# Nanobody variants against a putative ATP-binding protein

The target is a putative ATP-binding protein from Microbacteriaceae.

Target sequence: MEIRIGIEHSAREITFESNQSAAEIETLLTDAFKSGVARFVDDRERVFLVNAEKITFLEIGEETQRRIGFVA

Starting nanobody, numbered sequentially along the chain: QVQLVESGGGVVQPGRSLRLSCAASGFTGHFFSSGWYRQAPGKQRELVARIKFVGGRTNYADSVKGRFTISRDNSKNTMYLQMNSLKPEDTAVYYCATNAFDEKTLRTYIHWGQGTQVTVSS

All structures and binding effects here are computed predictions, and experiments might show something different.

Mutant 1. E103L+R107K alters the binder's CDR3. Glu103 lies against the like-charged target Glu26, while Arg107 touches target Glu59 and hydrogen-bonds to the Glu62 backbone. Predicted binding is stronger than for the starting design, and this mutant becomes the reference, on which further edits are made. Leu103 still touches Glu26, and Lys107 adds target Thr64 and the Ile60 backbone. Relief of charge repulsion at Glu26 is a plausible reason, although either edit could contribute.

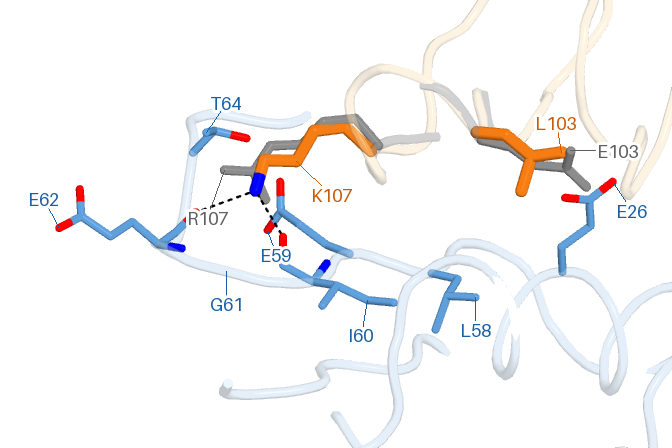
E103L+R107K, with old side chains in gray, new ones in orange, and target residues including Glu26, Glu59 and Glu62 in blue. Throughout, dashed lines are the polar contacts of just the one model drawn; the text follows the consensus of the predictions, so the two can differ.

Mutant 2. In R50S+K107R, binder Arg50 starts with a salt bridge to target Glu8 and contacts along the target's tail, from Phe70 to Ala72. Lys107 rests on target Glu59 and Thr64. Predicted affinity is about the same, so the reference stays. Ser50 has no stable partner, while Arg107 keeps Glu59 and a hydrogen bond to the target's Ile60 backbone. The Arg50 salt bridge appears dispensable, unless the second edit offsets its loss.

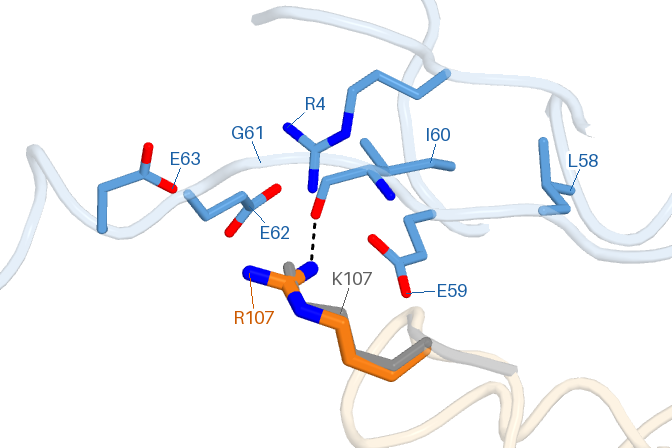
K107R beside target Arg4, Glu59, Ile60 and Glu62.

Mutant 3. R57N+I110S replaces Arg57 in CDR2, which forms salt bridges with target Glu8 and Glu53, and Ile110 in CDR3, which grazes target Arg67. The mutant underperforms the reference in silico. Asn57 hydrogen-bonds to Glu53 and Ser110 to the target's Phe70 backbone, but the salt bridges vanish, as do binder Lys52's bonds to the target backbone. A neutral amide probably suits this acidic patch less well than arginine.

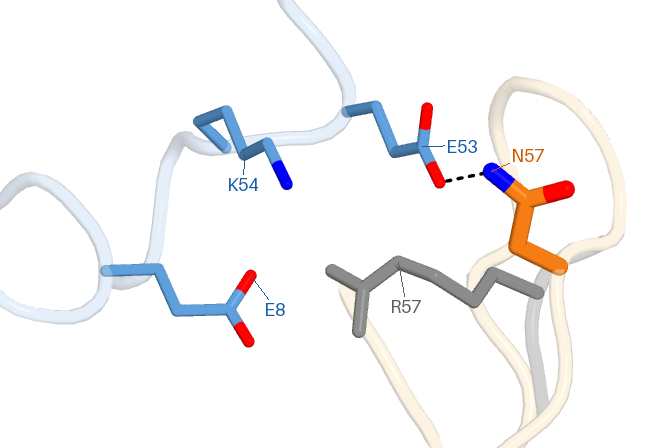
R57N with target Glu8, Glu53 and Lys54.

Mutant 4. F32M+L106T changes two hydrophobic binder residues. Phe32 in CDR1 nestles among target Phe33, Ile55, Phe57 and Leu58, and Leu106 in CDR3 meets target Ala22 and Ile60. Predicted binding is far weaker. No reliable bound arrangement emerges, so the new contacts are unknown. Reshaping both nonpolar contacts together may remove too much complementary surface.

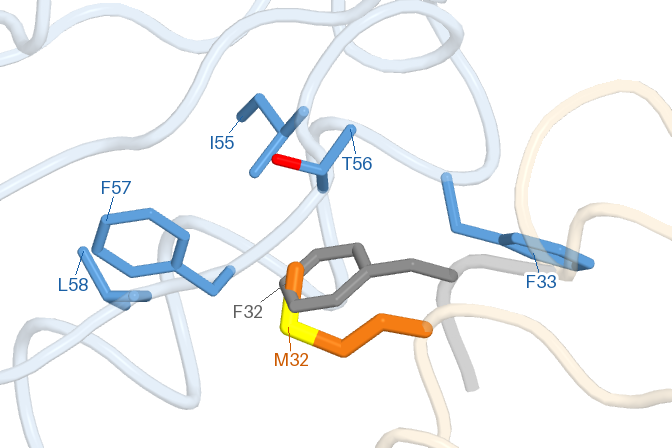
F32M among target Phe33, Ile55, Phe57 and Leu58.

Mutant 5. F32M+L103I pairs the same Phe32 edit with an isomer of binder Leu103, the neighbor of target Glu26. The predicted effect is negative. Ile103 retains its contact, but Met32 reaches only target Ile55 and Phe57, and the binder shifts position. A flexible methionine seems a poor substitute for a broad ring spanning the target's helix and strand.

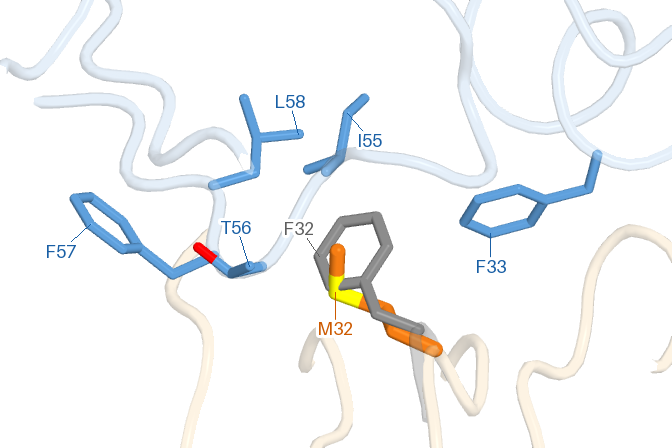
F32M against target Phe33 and Ile55 through Leu58.

Mutant 6. F31I+F101L exchanges two binder rings for aliphatic groups. Phe31 only brushes target Phe33, whereas Phe101 covers target Ile25, Leu29 and Leu58. The pair is predicted to boost binding, and both edits enter the reference. Ile31 remains peripheral, Leu101 keeps only Leu58, and binder His30 gains hydrogen bonds to target Thr30. A small adjustment of CDR1 may help, but with several nonpolar contacts lost, the gain is not clearly explained.

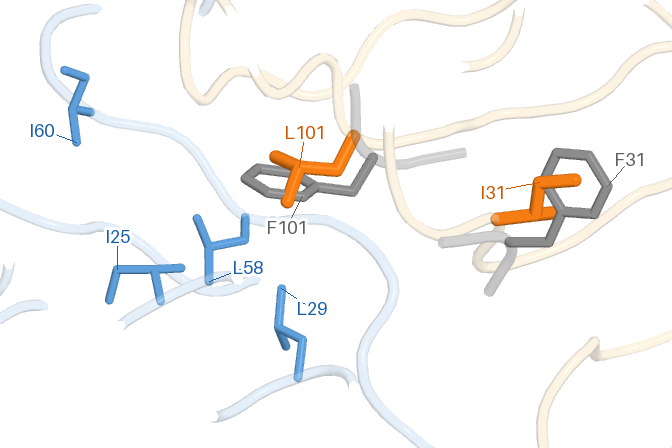
F31I+F101L with target Ile25, Leu29, Leu58 and Ile60.

Mutant 7. R57I+Y109G replaces the binder arginine that bridges target Glu8 and Glu53, along with a CDR3 tyrosine that skims target Gln65. Predicted affinity is much lower, and the binder cannot be placed with confidence. Loss of the positive charge is a likely factor, as in mutant 3, and glycine may also loosen the loop.

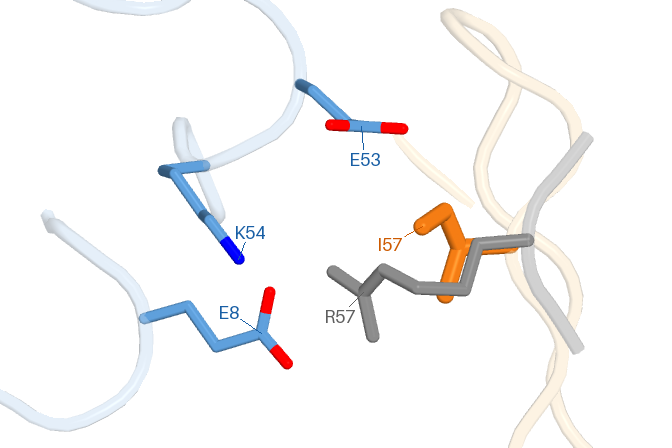
R57I near target Glu8, Glu53 and Lys54.

Mutant 8. F32I+K107L edits binder Phe32, now against target Phe33 and Ile55 through Phe57, and Lys107, which touches target Glu59 and Thr64 and bonds to the nearby backbone. The mutant underperforms by a wide margin in silico, with no trustworthy model of the complex. Isoleucine may fill the aromatic site poorly, and a leucine side chain cannot donate hydrogen bonds.

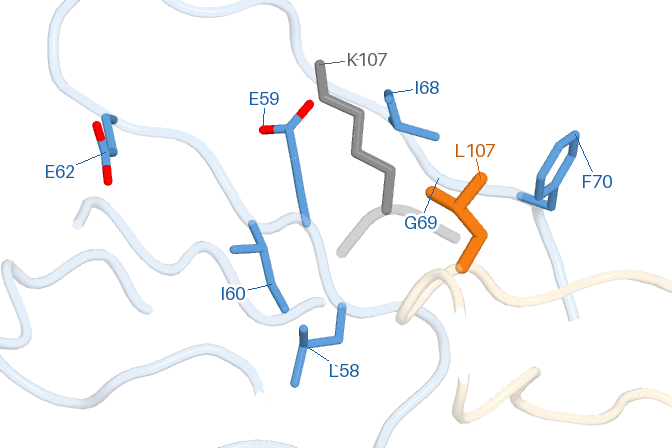
K107L beside target Glu59, Ile60 and Glu62.

Mutant 9. A97Y+L106Y puts two tyrosines into CDR3, where Ala97 contacts target Phe70 and Leu106 contacts target Ile25 and Ile60. The edits are predicted to diminish binding. Tyr106 keeps Ile60 and gains a hydrogen bond to target Glu26, but Tyr97 finds no lasting partner, and binder Ser33 and Tyr37 lose contacts with the target's tail. Bulk at position 97 may displace that tail.

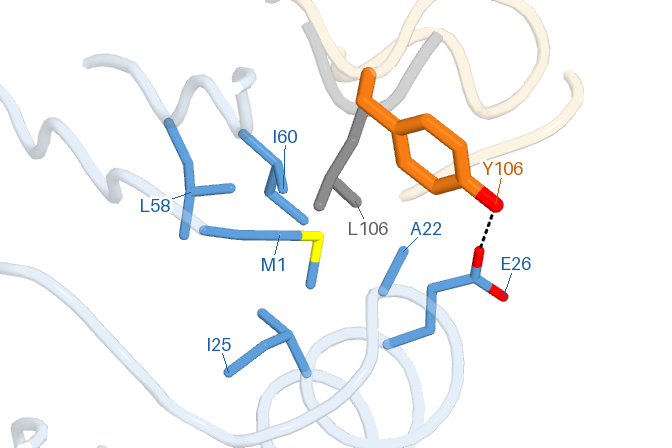
L106Y among target Ala22, Ile25, Glu26 and Ile60.

Mutant 10. F32L+V54I alters two binder residues that share target Phe33. Phe32 also reaches the target strand from Ile55 to Phe57, and Val54 touches target Ala52 and Glu53. Predicted binding is weaker. Ile54 preserves the valine's partners, whereas Leu32 holds only Phe33 and Ile55. Reduced coverage of the strand is the likelier cause, though the edits are not tested separately.

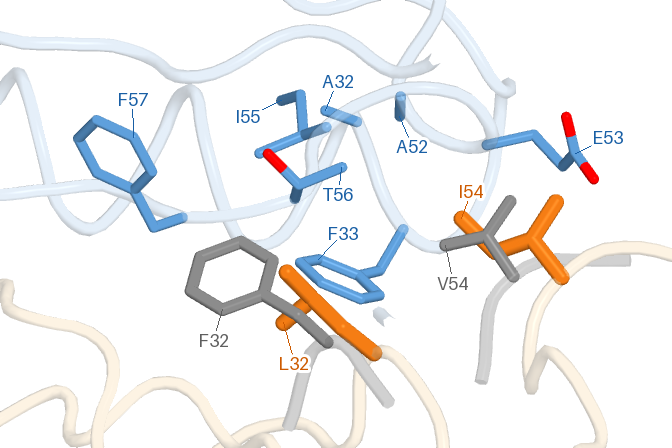
F32L+V54I with target Phe33, Ala52, Glu53 and Ile55.

Mutant 11. H30F+L101F replaces binder His30, which touches target Leu29, Thr30 and Phe33 and hydrogen-bonds to Thr30, and Leu101, which touches target Leu58. This mutant outperforms the reference in silico and takes its place. Phe30 lacks the hydrogen bonds but extends along the helix to target Glu26. The restored Phe101 regains target Ile25 and Leu29, and binder Phe32 again reaches Leu58. Broader nonpolar coverage of the helix probably outweighs the lost polar bonds.

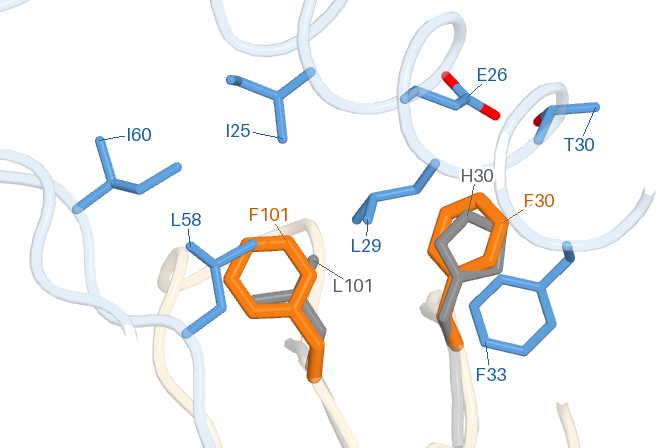
H30F+L101F against target Ile25, Glu26, Leu29, Thr30, Phe33 and Leu58.

Mutant 12. I31L+K107V changes binder Ile31, at the fringe of target Phe33, and Lys107, which lies on target Glu59 and bonds to the Ile60 backbone. Predicted affinity is lower. Leu31 stays marginal, and Val107 keeps Glu59 but loses the hydrogen bond. This acidic stretch of the target seems to prefer a long, positively charged donor.

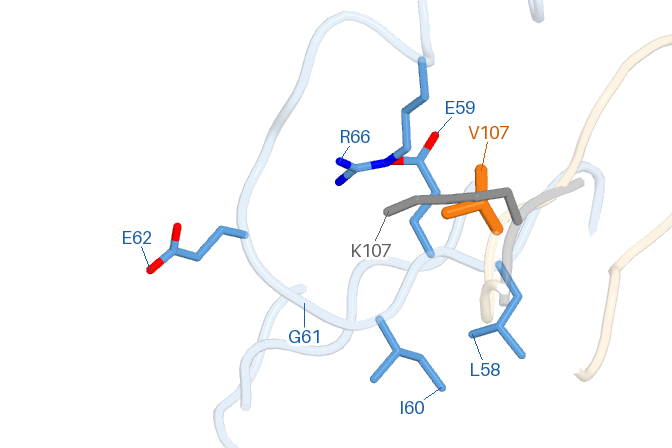
K107V near target Glu59, Ile60 and Glu62.

Mutant 13. F32I+V54T substitutes the binder ring seated among target Phe33, Ile55, Phe57 and Leu58, and the valine beside target Phe33, Ala52 and Glu53. The predicted effect is strongly negative, and the binding geometry is left uncertain. The result resembles mutant 8, which also carries Ile32, although threonine's hydroxyl may add a cost by entering a largely nonpolar contact.

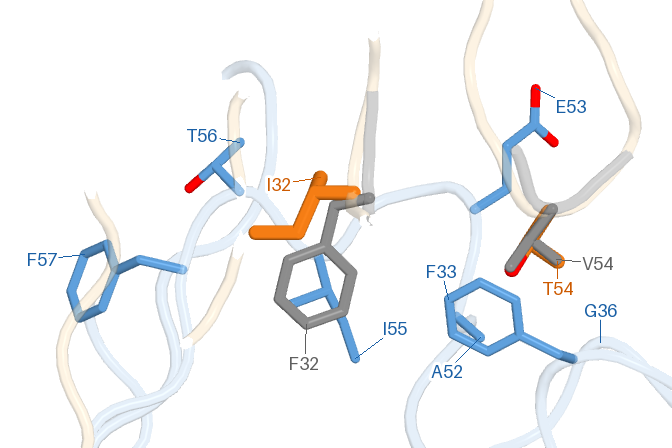
F32I+V54T laid onto the reference pose, with target Phe33, Ala52, Glu53, Ile55 and Phe57.

Mutant 14. F32L+T108S trims two binder residues that touch target Phe57. Phe32 occupies its hydrophobic site, and Thr108 hydrogen-bonds to the backbone of target Leu58. Predicted binding is much weaker. Ser108 preserves the threonine's interactions, while Leu32 retains only target Ile55. The contacts point toward the missing ring, but serine may also support a strand conformation less well than threonine.

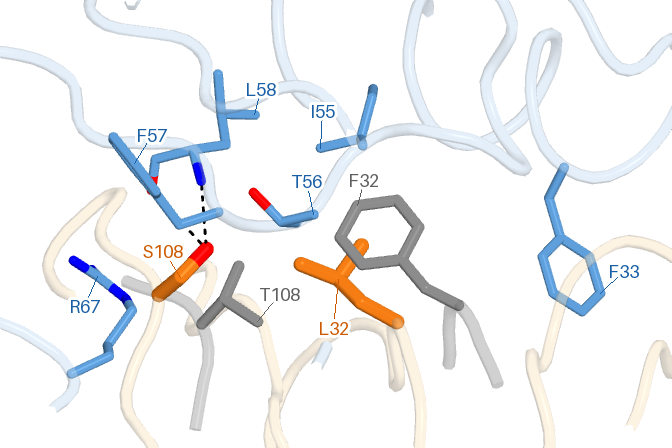
F32L+T108S with target Phe33, Ile55, Phe57 and Leu58.

Mutant 15. F53Y+L106M edits binder Phe53, which scarcely meets target Phe33, and Leu106, which sits against target Ala22 and Ile60. Predicted affinity is higher, and both edits are carried into the reference. Tyr53 remains peripheral. Met106 keeps the leucine's partners, including a backbone hydrogen bond with Ile60, and adds target Ile25. Its longer, unbranched chain may fit better between helix and strand, though a contribution from Tyr53 cannot be excluded.

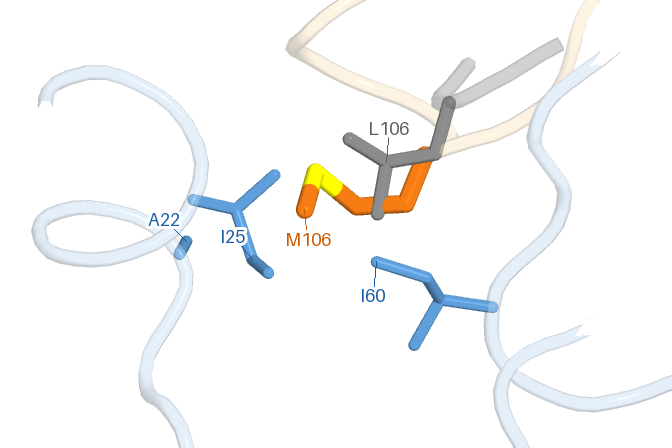
L106M among target Ala22, Ile25 and Ile60.

Mutant 16. F32Y+G35P adds a hydroxyl to the CDR1 ring lying on target Phe33, Ile55, Phe57 and Leu58, and replaces binder Gly35, which has no persistent target contact. The pair is predicted to diminish binding sharply, and no dependable complex is obtained. Burying a hydroxyl could be costly, and proline could distort the nanobody's own backbone, so the cause remains open.

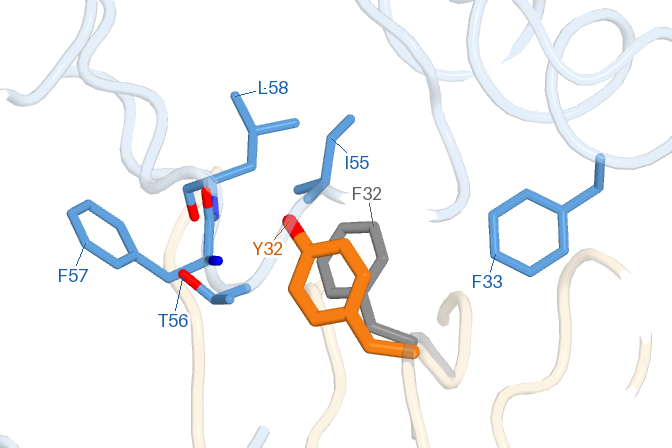
F32Y laid onto the reference pose, with target Phe33, Ile55, Phe57 and Leu58.

Mutant 17. R50V+K52Y changes two basic CDR2 residues. Arg50 pairs with target Glu8, and Lys52 bonds to the backbone of target Glu53 and Ile55. In silico, the mutant greatly underperforms the reference. Those interactions give way to Val50 touching target Phe70 and Tyr52 hydrogen-bonding to Glu8. Mutant 2 loses the same salt bridge and backbone bonds without penalty, so the cause may instead be tyrosine's bulk or the removal of both charges.

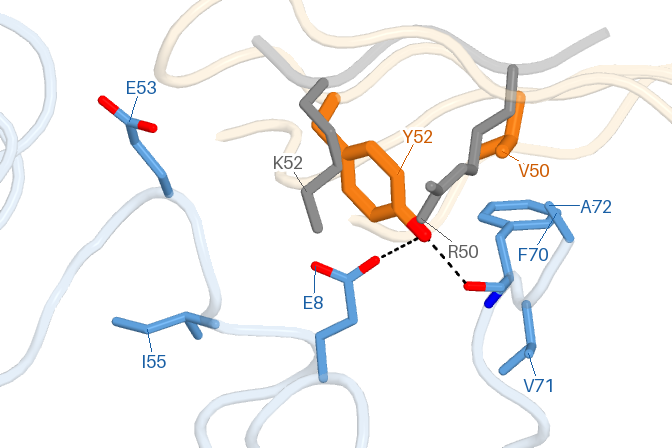
R50V+K52Y with target Glu8, Glu53, Ile55 and Phe70.

Mutant 18. V54W+T105R enlarges binder Val54, next to target Phe33, Ala52 and Glu53, and Thr105, in glancing contact with target Ile60. The predicted effect is negative. Arg105 settles on no partner. Trp54 reaches target Leu29 and Ala32 but leaves Glu53, and binder Phe30 and Phe32 both lose Phe33. The indole probably crowds these rings away from their shared partner.

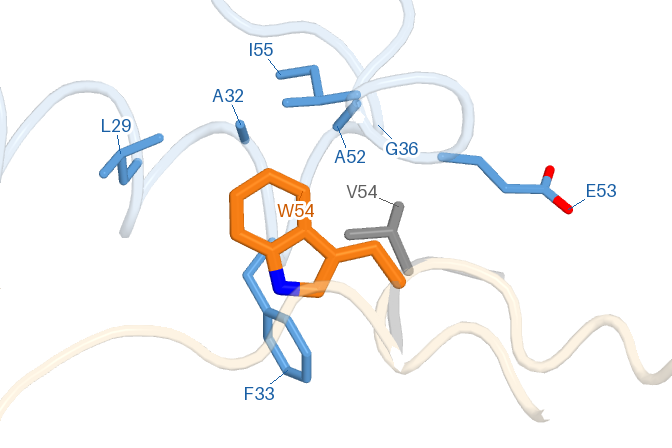
V54W among target Leu29, Ala32, Phe33 and Ala52.

Mutant 19. F30V+K107R replaces binder Phe30, spread over target Glu26, Leu29, Thr30 and Phe33, and Lys107, which meets target Glu59 and the Glu62 backbone. Predicted affinity is far lower. Arg107 keeps the lysine's partners, but Val30 covers only Leu29 and Phe33. Binder Phe32 also loses Phe33, and Arg50 its salt bridge. Since K107R appears tolerated in mutant 2, the small side chain at position 30 is the more probable cause.

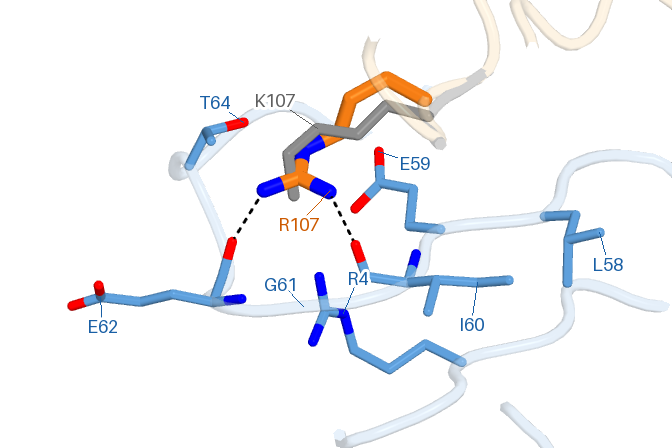
K107R with target Arg4, Glu59, Ile60 and Glu62.

The best design overall is mutant 15, which differs from the start by H30F+F31I+F53Y+E103L+L106M+R107K. Its predicted binding is far stronger than the starting design's, and its interface is modelled with confidence.

Final sequence: QVQLVESGGGVVQPGRSLRLSCAASGFTGFIFSSGWYRQAPGKQRELVARIKYVGGRTNYADSVKGRFTISRDNSKNTMYLQMNSLKPEDTAVYYCATNAFDLKTMKTYIHWGQGTQVTVSS

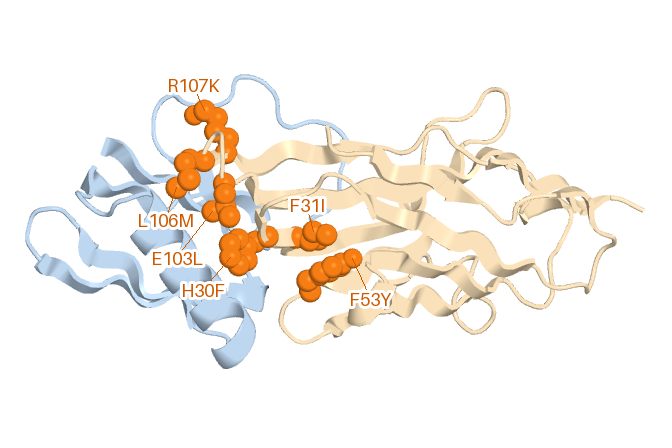
The final complex, with the target in pale blue, the binder in pale orange, and side chains that differ from the start as orange spheres.

The predictions favor a binder that covers the nonpolar surface between the target's helix, from Ala22 to Phe33, and its stretch from Ile55 to Ile60. Binder Phe32 appears central, since every mutant that replaces it underperforms in silico, although always alongside another edit. Around it, the favored combination has phenylalanine at binder positions 30 and 101, a compact valine at 54, methionine at 106, and an uncharged leucine at 103 facing target Glu26. Position 101 also accommodates leucine.

At the polar margins, the predictions favor binder Arg57 between target Glu8 and Glu53, Lys52 beside the target backbone, and lysine or arginine at 107 near target Glu59. Binder Asn99, Met106 and Thr108 hydrogen-bond to the backbone of the target strand, while Arg50 seems less essential. The changes to avoid, as judged from paired edits, are shrinking the rings at binder positions 30 and 32, adding large side chains at 54 or 97, removing the positive charge at 52, 57 or 107, and introducing proline at 35 or glycine at 109.